# Shaping a minibinder against an Actinomycetes DUF4440 protein

The starting design was a 64-residue minibinder that met its target, a DUF4440 domain-containing protein from Actinomycetes, through its second and third helices and its C-terminal loop.

Target sequence: MSPEAQILAGLDDMYDAFLAGDRARFDIHLDAAVTTWESGLPGLLDRARLDAMRDARSPGRPGGISRLQVDPQQVDVWGEHAVARYLLTVHPEQGEQERARVTDVLRRDGAGWRIVHHHAETRPGAWGEA

Starting binder: DEELQKALDKSPDLKRIYDFLAKEFGKKEARKSILEMVKKAEKNGGVAKDGALSLTAYLYVWIQ

The predicted pose of the binder on its target:
Amino acid sequence: MSPEAQILAGLDDMYDAFLAGDRARFDIHLDAAVTTWESGLPGLLDRARLDAMRDARSPGRPGGISRLQVDPQQVDVWGEHAVARYLLTVHPEQGEQERARVTDVLRRDGAGWRIVHHHAETRPGAWGEA
Amino acid sequence: DEELQKALDKSPDLKRIYDFLAKEFGKKEARKSILEMVKKAEKNGGVAKDGALSLTAYLYVWIQ
């Protein structure tokens, strides 16, 4: 399996883990020092802040999402480093879908690929319809 | 701040997120983020039958 295919399979597993409410399985795909930049937040979150934000949520599976859809745009691999660019469509149980442009920076760590930086950018109405 | 308090009353999760954001980024930025989250969720139909607000409608995945 190519590194690109391994990375995309990892993303599919990570988002399936999210839908299952399996945070431990989701976190397998994260580097210990992962950072994330989220469109709705005022600044960069490091791993400790990401954990604190998720600890602030009620435990259990996330409510209100029926499906998460990954549409790969481009994956580049340079040895043990990679950048995955994809569209993430969130299909809610109620209301309109949301779509984000995502850039994940990854590093190979032993047998797997781990995300070292996640940047998700959403804009109301920006990805298609007005 | 009546507008902020109305927003925080929509979900216990919003109160917890506000407290975290206020601690890390200041009350001004926390207020702005919370009000934008609520506005987006209401626009996208993210209010359940019981009036609870779904954070999913305006925040992606990773912080949930």

On binder helix 2, R16, I17, F20 and E24 lay along the target helix carrying R49, A52, M53 and A56, while L21 and F25 covered the target loop from L41 to L45. On helix 3, E29 touched target P42 and K40 formed a salt bridge with target E98. In the binder's C-terminal loop, W62 sat among largely hydrophobic target residues, including M14, F26, L30 and I115, and hydrogen-bonded to target Y15.

All structures and binding effects here were computed, and none was tested by experiment. Each step altered the reference, meaning the best design so far. Target residues are labeled as such, and all others are the binder's.

## 1. R16K

R16K left predicted affinity essentially unchanged and was not kept. Arginine had rested against target A56 and hydrogen-bonded to its backbone. Lysine, also long and positively charged, preserved the packing without the bond. A new hydrogen bond from D13 to target S58 may have compensated.

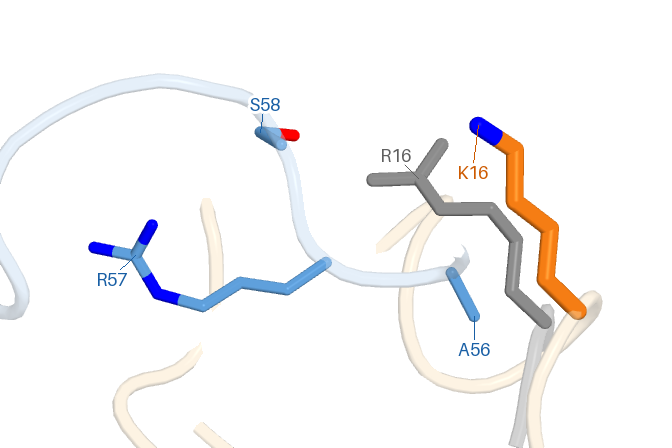
R16K beside target A56, R57 and S58, with the old side chain in gray, the new one in orange and target residues in blue. In every panel, a dashed line is a polar contact in that particular model; the text counts only contacts that most of the models share.

## 2. K40L

With K40L, the design was predicted to bind about as well as the reference. Leucine gave up the salt bridge to target E98 and a hydrogen bond to target T122, touching target P124 instead. Those polar links were apparently dispensable or offset by new contacts elsewhere. Lysine stayed.

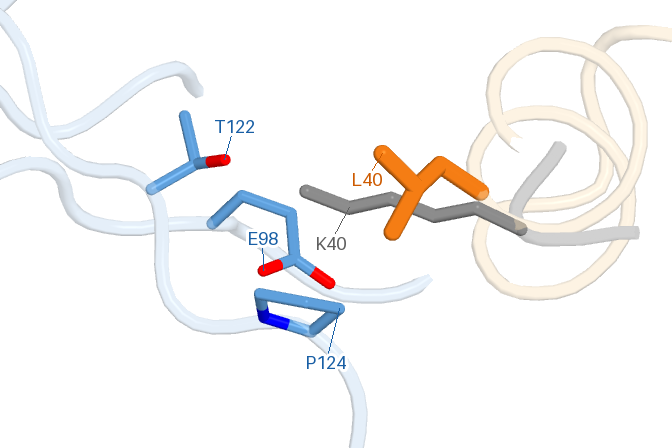
K40L with target E98, T122 and P124.

## 3. L59P

L59P brought a predicted gain and entered the reference. Leucine had made no consistent contact, and proline only grazed target E38 and S39, so direct packing explains little. Proline restricts the backbone and may have favored a suitable loop shape. Nearby, V61 gained contact with target L88, although W62 lost target L50.

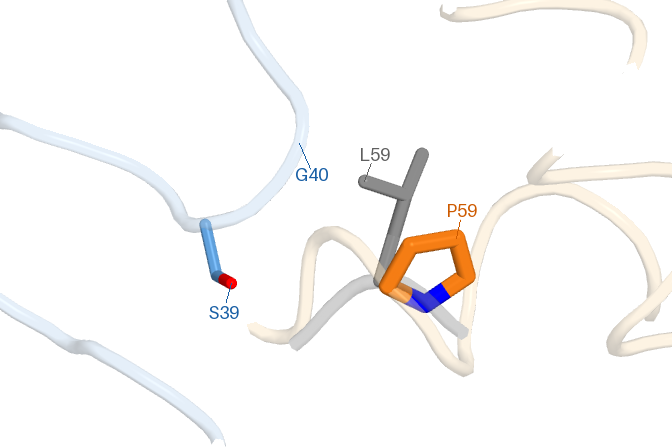
L59P near target S39 and G40.

## 4. E29A/S33D/L53Y

E29A/S33D/L53Y gave a poorer predicted binder and was dropped. E29 had touched target P42, S33 had hydrogen-bonded to the backbone of target G40, and L53 had had no regular partner. The variant could not be placed reliably on the target. Aspartate cannot donate a hydrogen bond as serine does, which is one possible cause, but no replacement was tested alone.

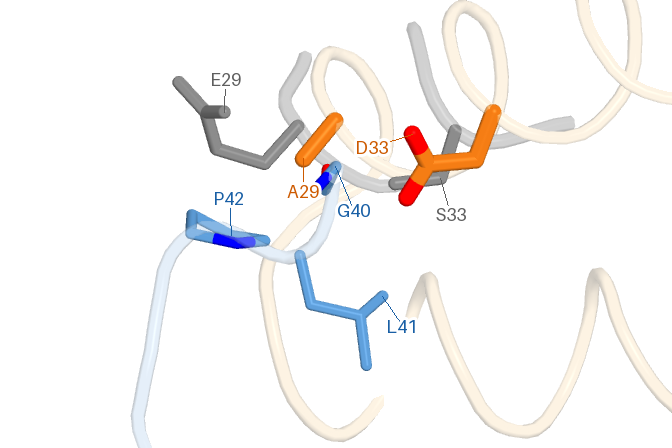
S33D and E29A with target G40, L41 and P42.

## 5. E24P/T56I/A57P

Predicted affinity decreased with E24P/T56I/A57P, and the reference stood. Of these positions, only E24 had a steady contact in the reference, a salt bridge to target R49. Proline removes that charge and tends to disrupt helices. Either could have mattered, as could the loop replacements, but the modeled arrangement was too uncertain to tell.

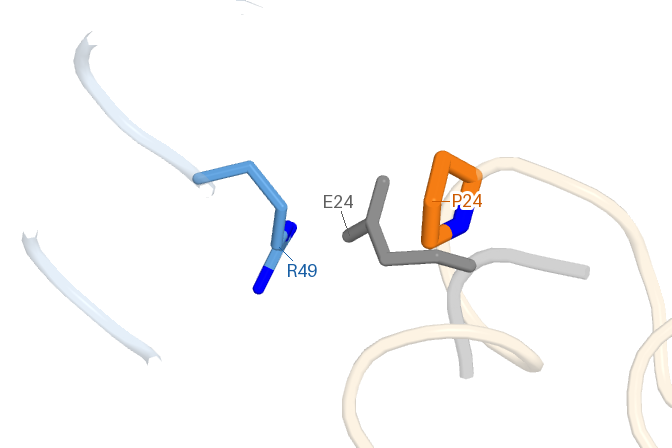
E24P with target R49.

## 6. D13S/E24S/N44F

D13S/E24S/N44F was predicted to destabilize the complex and was set aside. S13 still touched target R57 and hydrogen-bonded to the backbone of target S58, but lost aspartate's other interactions with that serine. S24 could not form the salt bridge to target R49. F44 found new packing against target P92 and E98, which seemingly did not repay the polar losses.

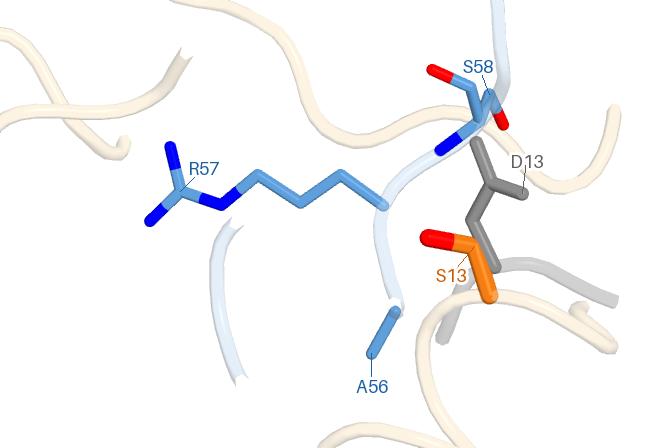
D13S beside target A56, R57 and S58.

## 7. Y58T

Y58T made no appreciable difference to predicted binding, so tyrosine remained. Neither side chain engaged the target consistently, which probably explains why the ring could be spared in this version of the loop. Added contact between I63 and target L41 brought no evident benefit.

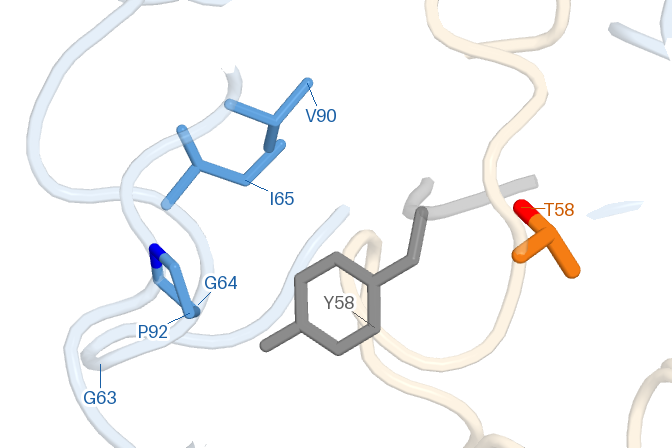
Y58T with target G63, G64, I65, V90 and P92.

## 8. L55P/I63V/Q64Y

Predicted affinity increased with L55P/I63V/Q64Y, and all three were carried forward. L55 had no lasting contact in the reference, whereas proline settled against target P62, G63 and I65. V63 touched target L41 and M53. Y64 kept glutamine's contact with target F18 and extended to target R57 and P62, while the backbone hydrogen bond to target R57 passed from position 63 to 64.

The two new rings plausibly covered this target loop better, though this step alone could not divide the credit.

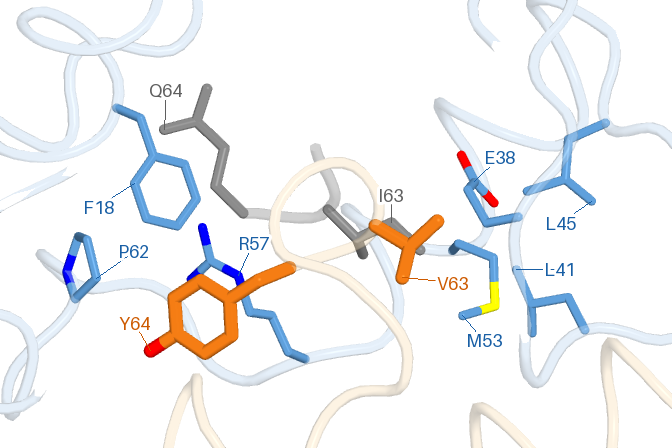
Q64Y and I63V among target F18, L41, M53, R57 and P62.

## 9. I17K

I17K produced a predicted loss and was not retained. Lysine still lay against target M53 and even added a hydrogen bond to its backbone, but P59 lost its contacts with target G40 and L41. Placing a charge beside a hydrophobic methionine may have cost more than the new bond returned.

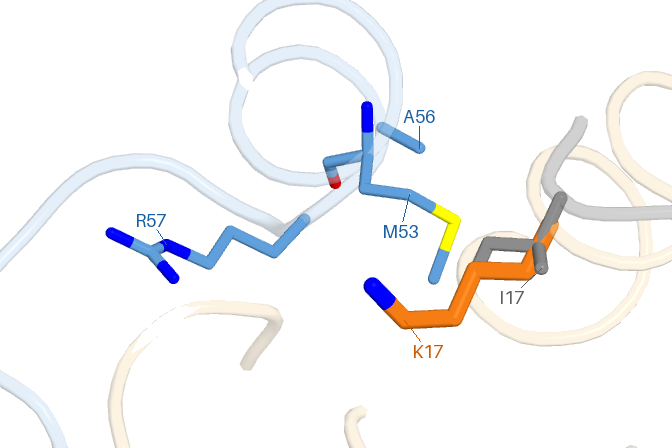
I17K beside target M53, A56 and R57.

## 10. E24Q/P55E/Y60F

The E24Q/P55E/Y60F variant was predicted to bind far worse and was discarded. It yielded no dependable bound structure, so only the old contacts offer clues. The replacements removed the charge that paired with target R49, the proline that fitted against target P62, G63 and I65, and the hydroxyl of a tyrosine that hydrogen-bonded to target H118. Any of these could have contributed.

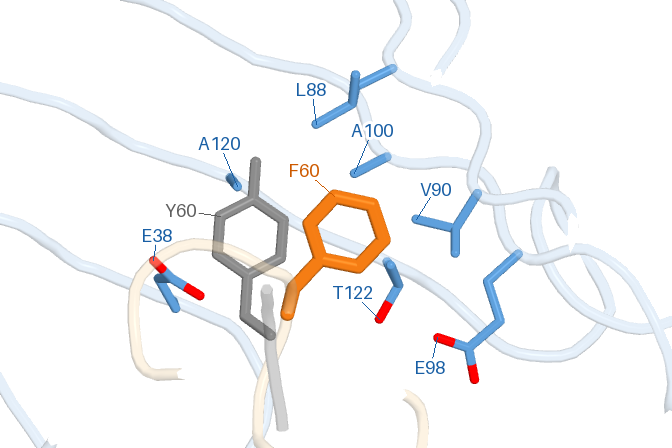
Y60F with target E38, L88, A120 and neighboring residues.

## 11. I17V/F20L/K40R

Predicted affinity held roughly level with I17V/F20L/K40R, and the reference was unchanged. V17 still touched target M53, L20 kept target A52 and M53 while losing target R49, and R40 maintained the salt bridge to target E98. Each replacement preserved hydrophobicity or charge, a likely reason for the tolerance.

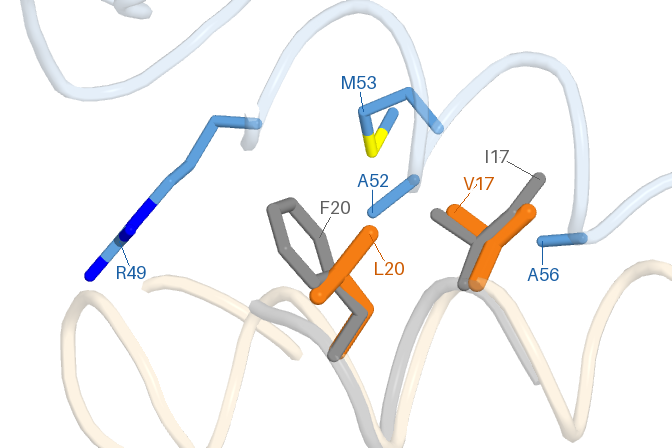
F20L and I17V against target R49, A52, M53 and A56.

## 12. Y60W

Y60W made a poorer predicted binder, so tyrosine stayed. Y60 had contacted target E38, L88, H118 and A120, with a hydrogen bond to the histidine. Tryptophan kept target E38 but otherwise lay against target G40, L41 and M53. The shift suggests that the larger ring did not fit the space tyrosine had occupied. P59 also lost target L41, and W62 lost target T36.

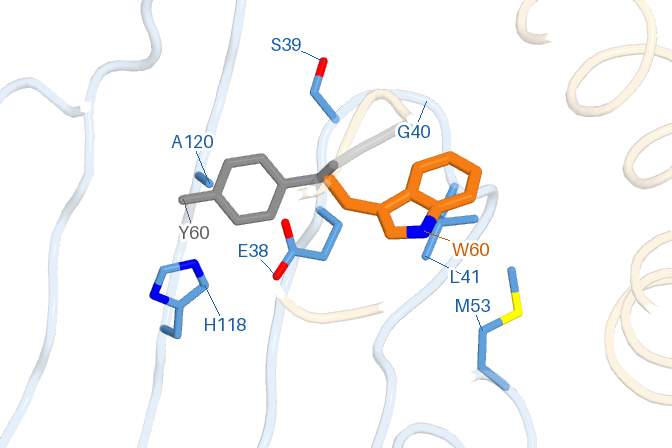
Y60W among target E38, G40, L41, M53, H118 and A120.

## 13. S54N

S54N was predicted to stabilize the complex and joined the reference. Serine had made no persistent contact, whereas the longer asparagine reached target G63. Glycine leaves its backbone accessible, so the benefit may have come from a closer fit to the target loop next to binder P55.

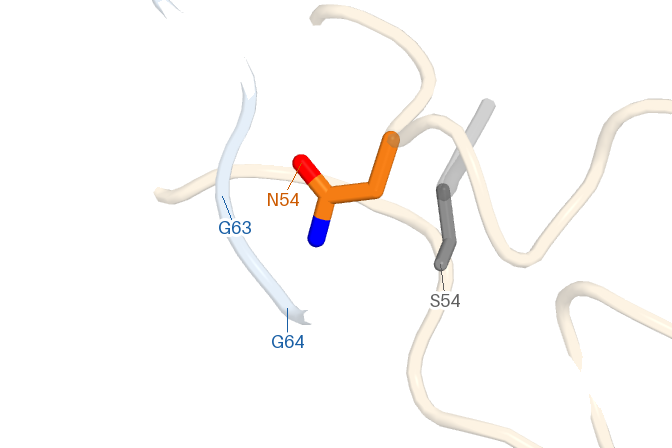
S54N beside target G63 and G64.

## 14. Y58F

Y58F led to a predicted loss and was left behind. Unlike in step 7, Y58 now rested against target M53 and R57, and phenylalanine held neither contact. Y60 also lost its hydrogen bond to target H118. The hydroxyl of Y58 may have helped orient the ring in the altered loop, although no hydrogen bond from it to the target was identified.

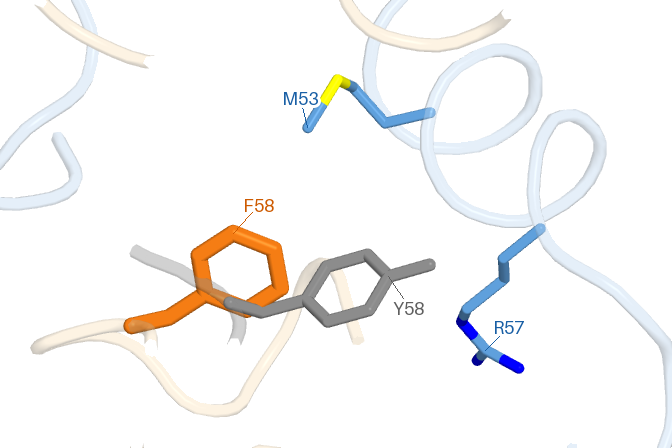
Y58F with target M53 and R57.

## 15. R16H

Predicted affinity decreased sharply with R16H, and arginine was retained. Histidine still touched target A56 but lost the hydrogen bonds to that residue's backbone and to target S58. P55 also slipped away from target F18 and P62.

Lysine had lost the backbone bond without penalty in step 1, so that bond alone is an unlikely explanation. Histidine is shorter than either residue and mostly uncharged, which suggests that reach or charge mattered, though the two steps used different references.

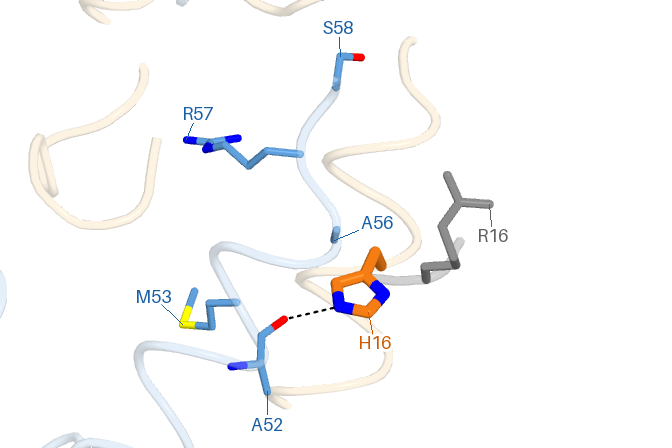
R16H near target A56, R57 and S58.

## 16. V63I

With V63I, the design was predicted to bind worse, and valine stayed. Isoleucine kept target L41 and M53 and added target E38, but Y58 lost target R57 and P59 lost target L41. The extra carbon may have crowded neighboring loop residues. This reversal isolated one replacement from step 8 and supported valine as useful in its own right.

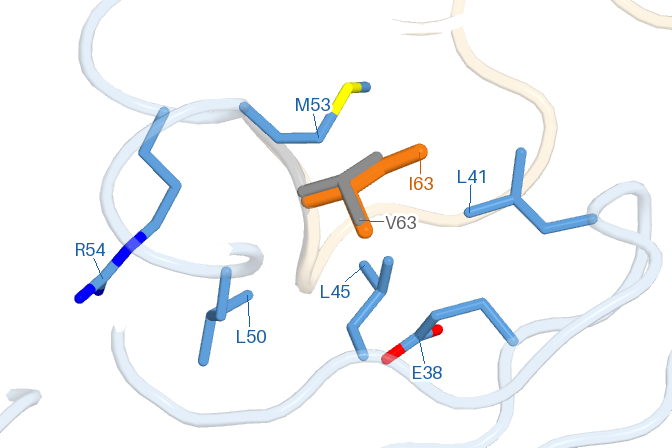
V63I among target E38, L41, L45, L50, M53 and R54.

## 17. E29M/V61G/V63W

E29M/V61G/V63W caused a large predicted loss and was dropped. M29 preserved the contact with target P42. Glycine, lacking a side chain, surrendered the packing of V61 against target F18 and V90, and W63 lost target L41 and M53, making only a backbone hydrogen bond to target R57. Too little bulk at 61 and too much at 63 is a reasonable reading, though their effects were not separated.

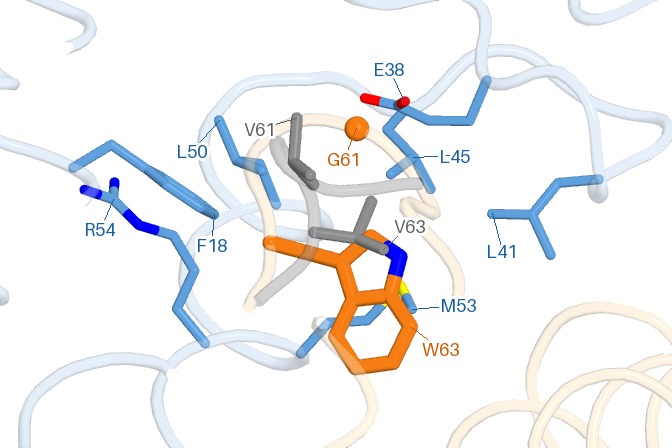
V63W and V61G with target F18, E38, L41 and M53.

## 18. L14F/S33T/Y60S

L14F/S33T/Y60S gave a far better predicted binder, which became the reference. Position 14 made no steady target contact before or after, and T33 only brushed target G40, L41 and P42. S60 exchanged tyrosine's broad packing and its bond to target H118 for a hydrogen bond to target E38. Elsewhere, W62 gained packing against target Y15, and E24 against target R49.

A small hydrogen-bond donor suits a glutamate and may have let the loop settle, while F14 might have helped the binder's own fold. The contacts do not fully explain so large a change, and no replacement can claim it alone.

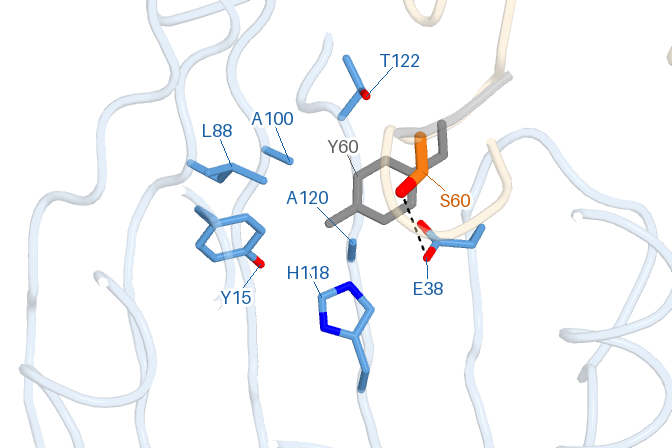
Y60S among target Y15, E38, L88, H118 and A120.

## 19. D13S/F20M/F25V

D13S/F20M/F25V was predicted to destabilize the complex greatly and was not adopted. S13 lost aspartate's hold on target R57 and S58. M20 kept target M53 but lost target R49 and A52, and V25 kept target P42 but lost target G43 and L45. Thinner contact along the length of helix 2 probably accounted for the result.

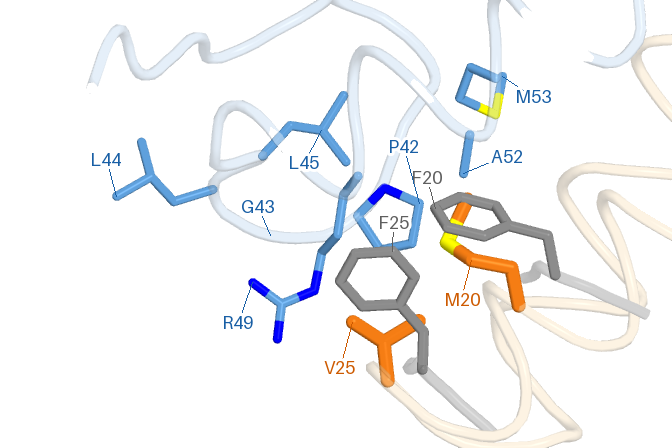
F20M and F25V against target P42, G43, L45, R49, A52 and M53.

## The resulting design

The best design was the reference established in step 18, predicted to bind far better than the start. It carried L14F/S33T/S54N/L55P/L59P/Y60S/I63V/Q64Y, and its interface was modeled with confidence.

Final binder: DEELQKALDKSPDFKRIYDFLAKEFGKKEARKTILEMVKKAEKNGGVAKDGALNPTAYPSVWVY

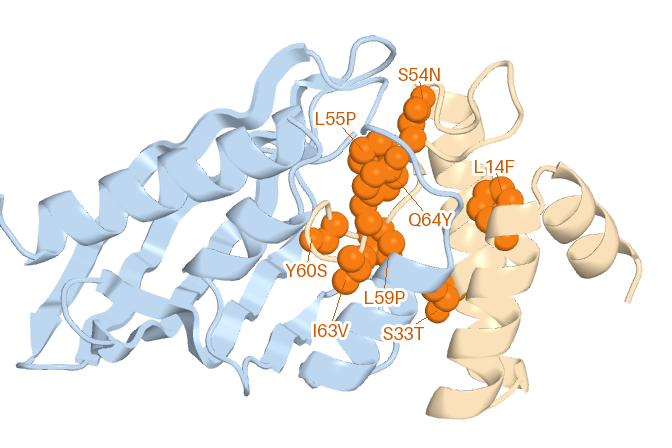
The whole final complex, with the target in pale blue, the binder in pale orange and side chains that differ from the start as orange spheres.

## What this target wants from a binder

The predictions favored a closely fitted C-terminal loop around W62, which occupied the hydrophobic target site near M14, F26 and I115 and hydrogen-bonded to target Y15. It was never replaced, so its importance is inferred from contacts. Beside it, the favored design had compact valines at 61 and 63, with prolines at 55 and 59 and asparagine at 54 against target G63. Tyrosines at 58 and 64 covered target M53 and F18, respectively. Serine at 60, bonded to target E38, was favored together with F14 and T33.

On helix 2, the predictions favored a long cationic side chain at 16 and a hydrophobic one at 17. Combined replacements also supported keeping D13 for target S58, E24 for target R49, and substantial hydrophobic residues at 20 and 25. Position 40 on helix 3 was permissive.

The clearest choices to avoid were histidine at 16, lysine at 17, tryptophan at 60, isoleucine at 63, and phenylalanine at 58 once that tyrosine had engaged the target. Proline at 24, glycine at 61 and tryptophan at 63 were disfavored as parts of combinations. An added hydrogen bond or packing contact did not ensure a predicted gain when other residues lost their hold on the target.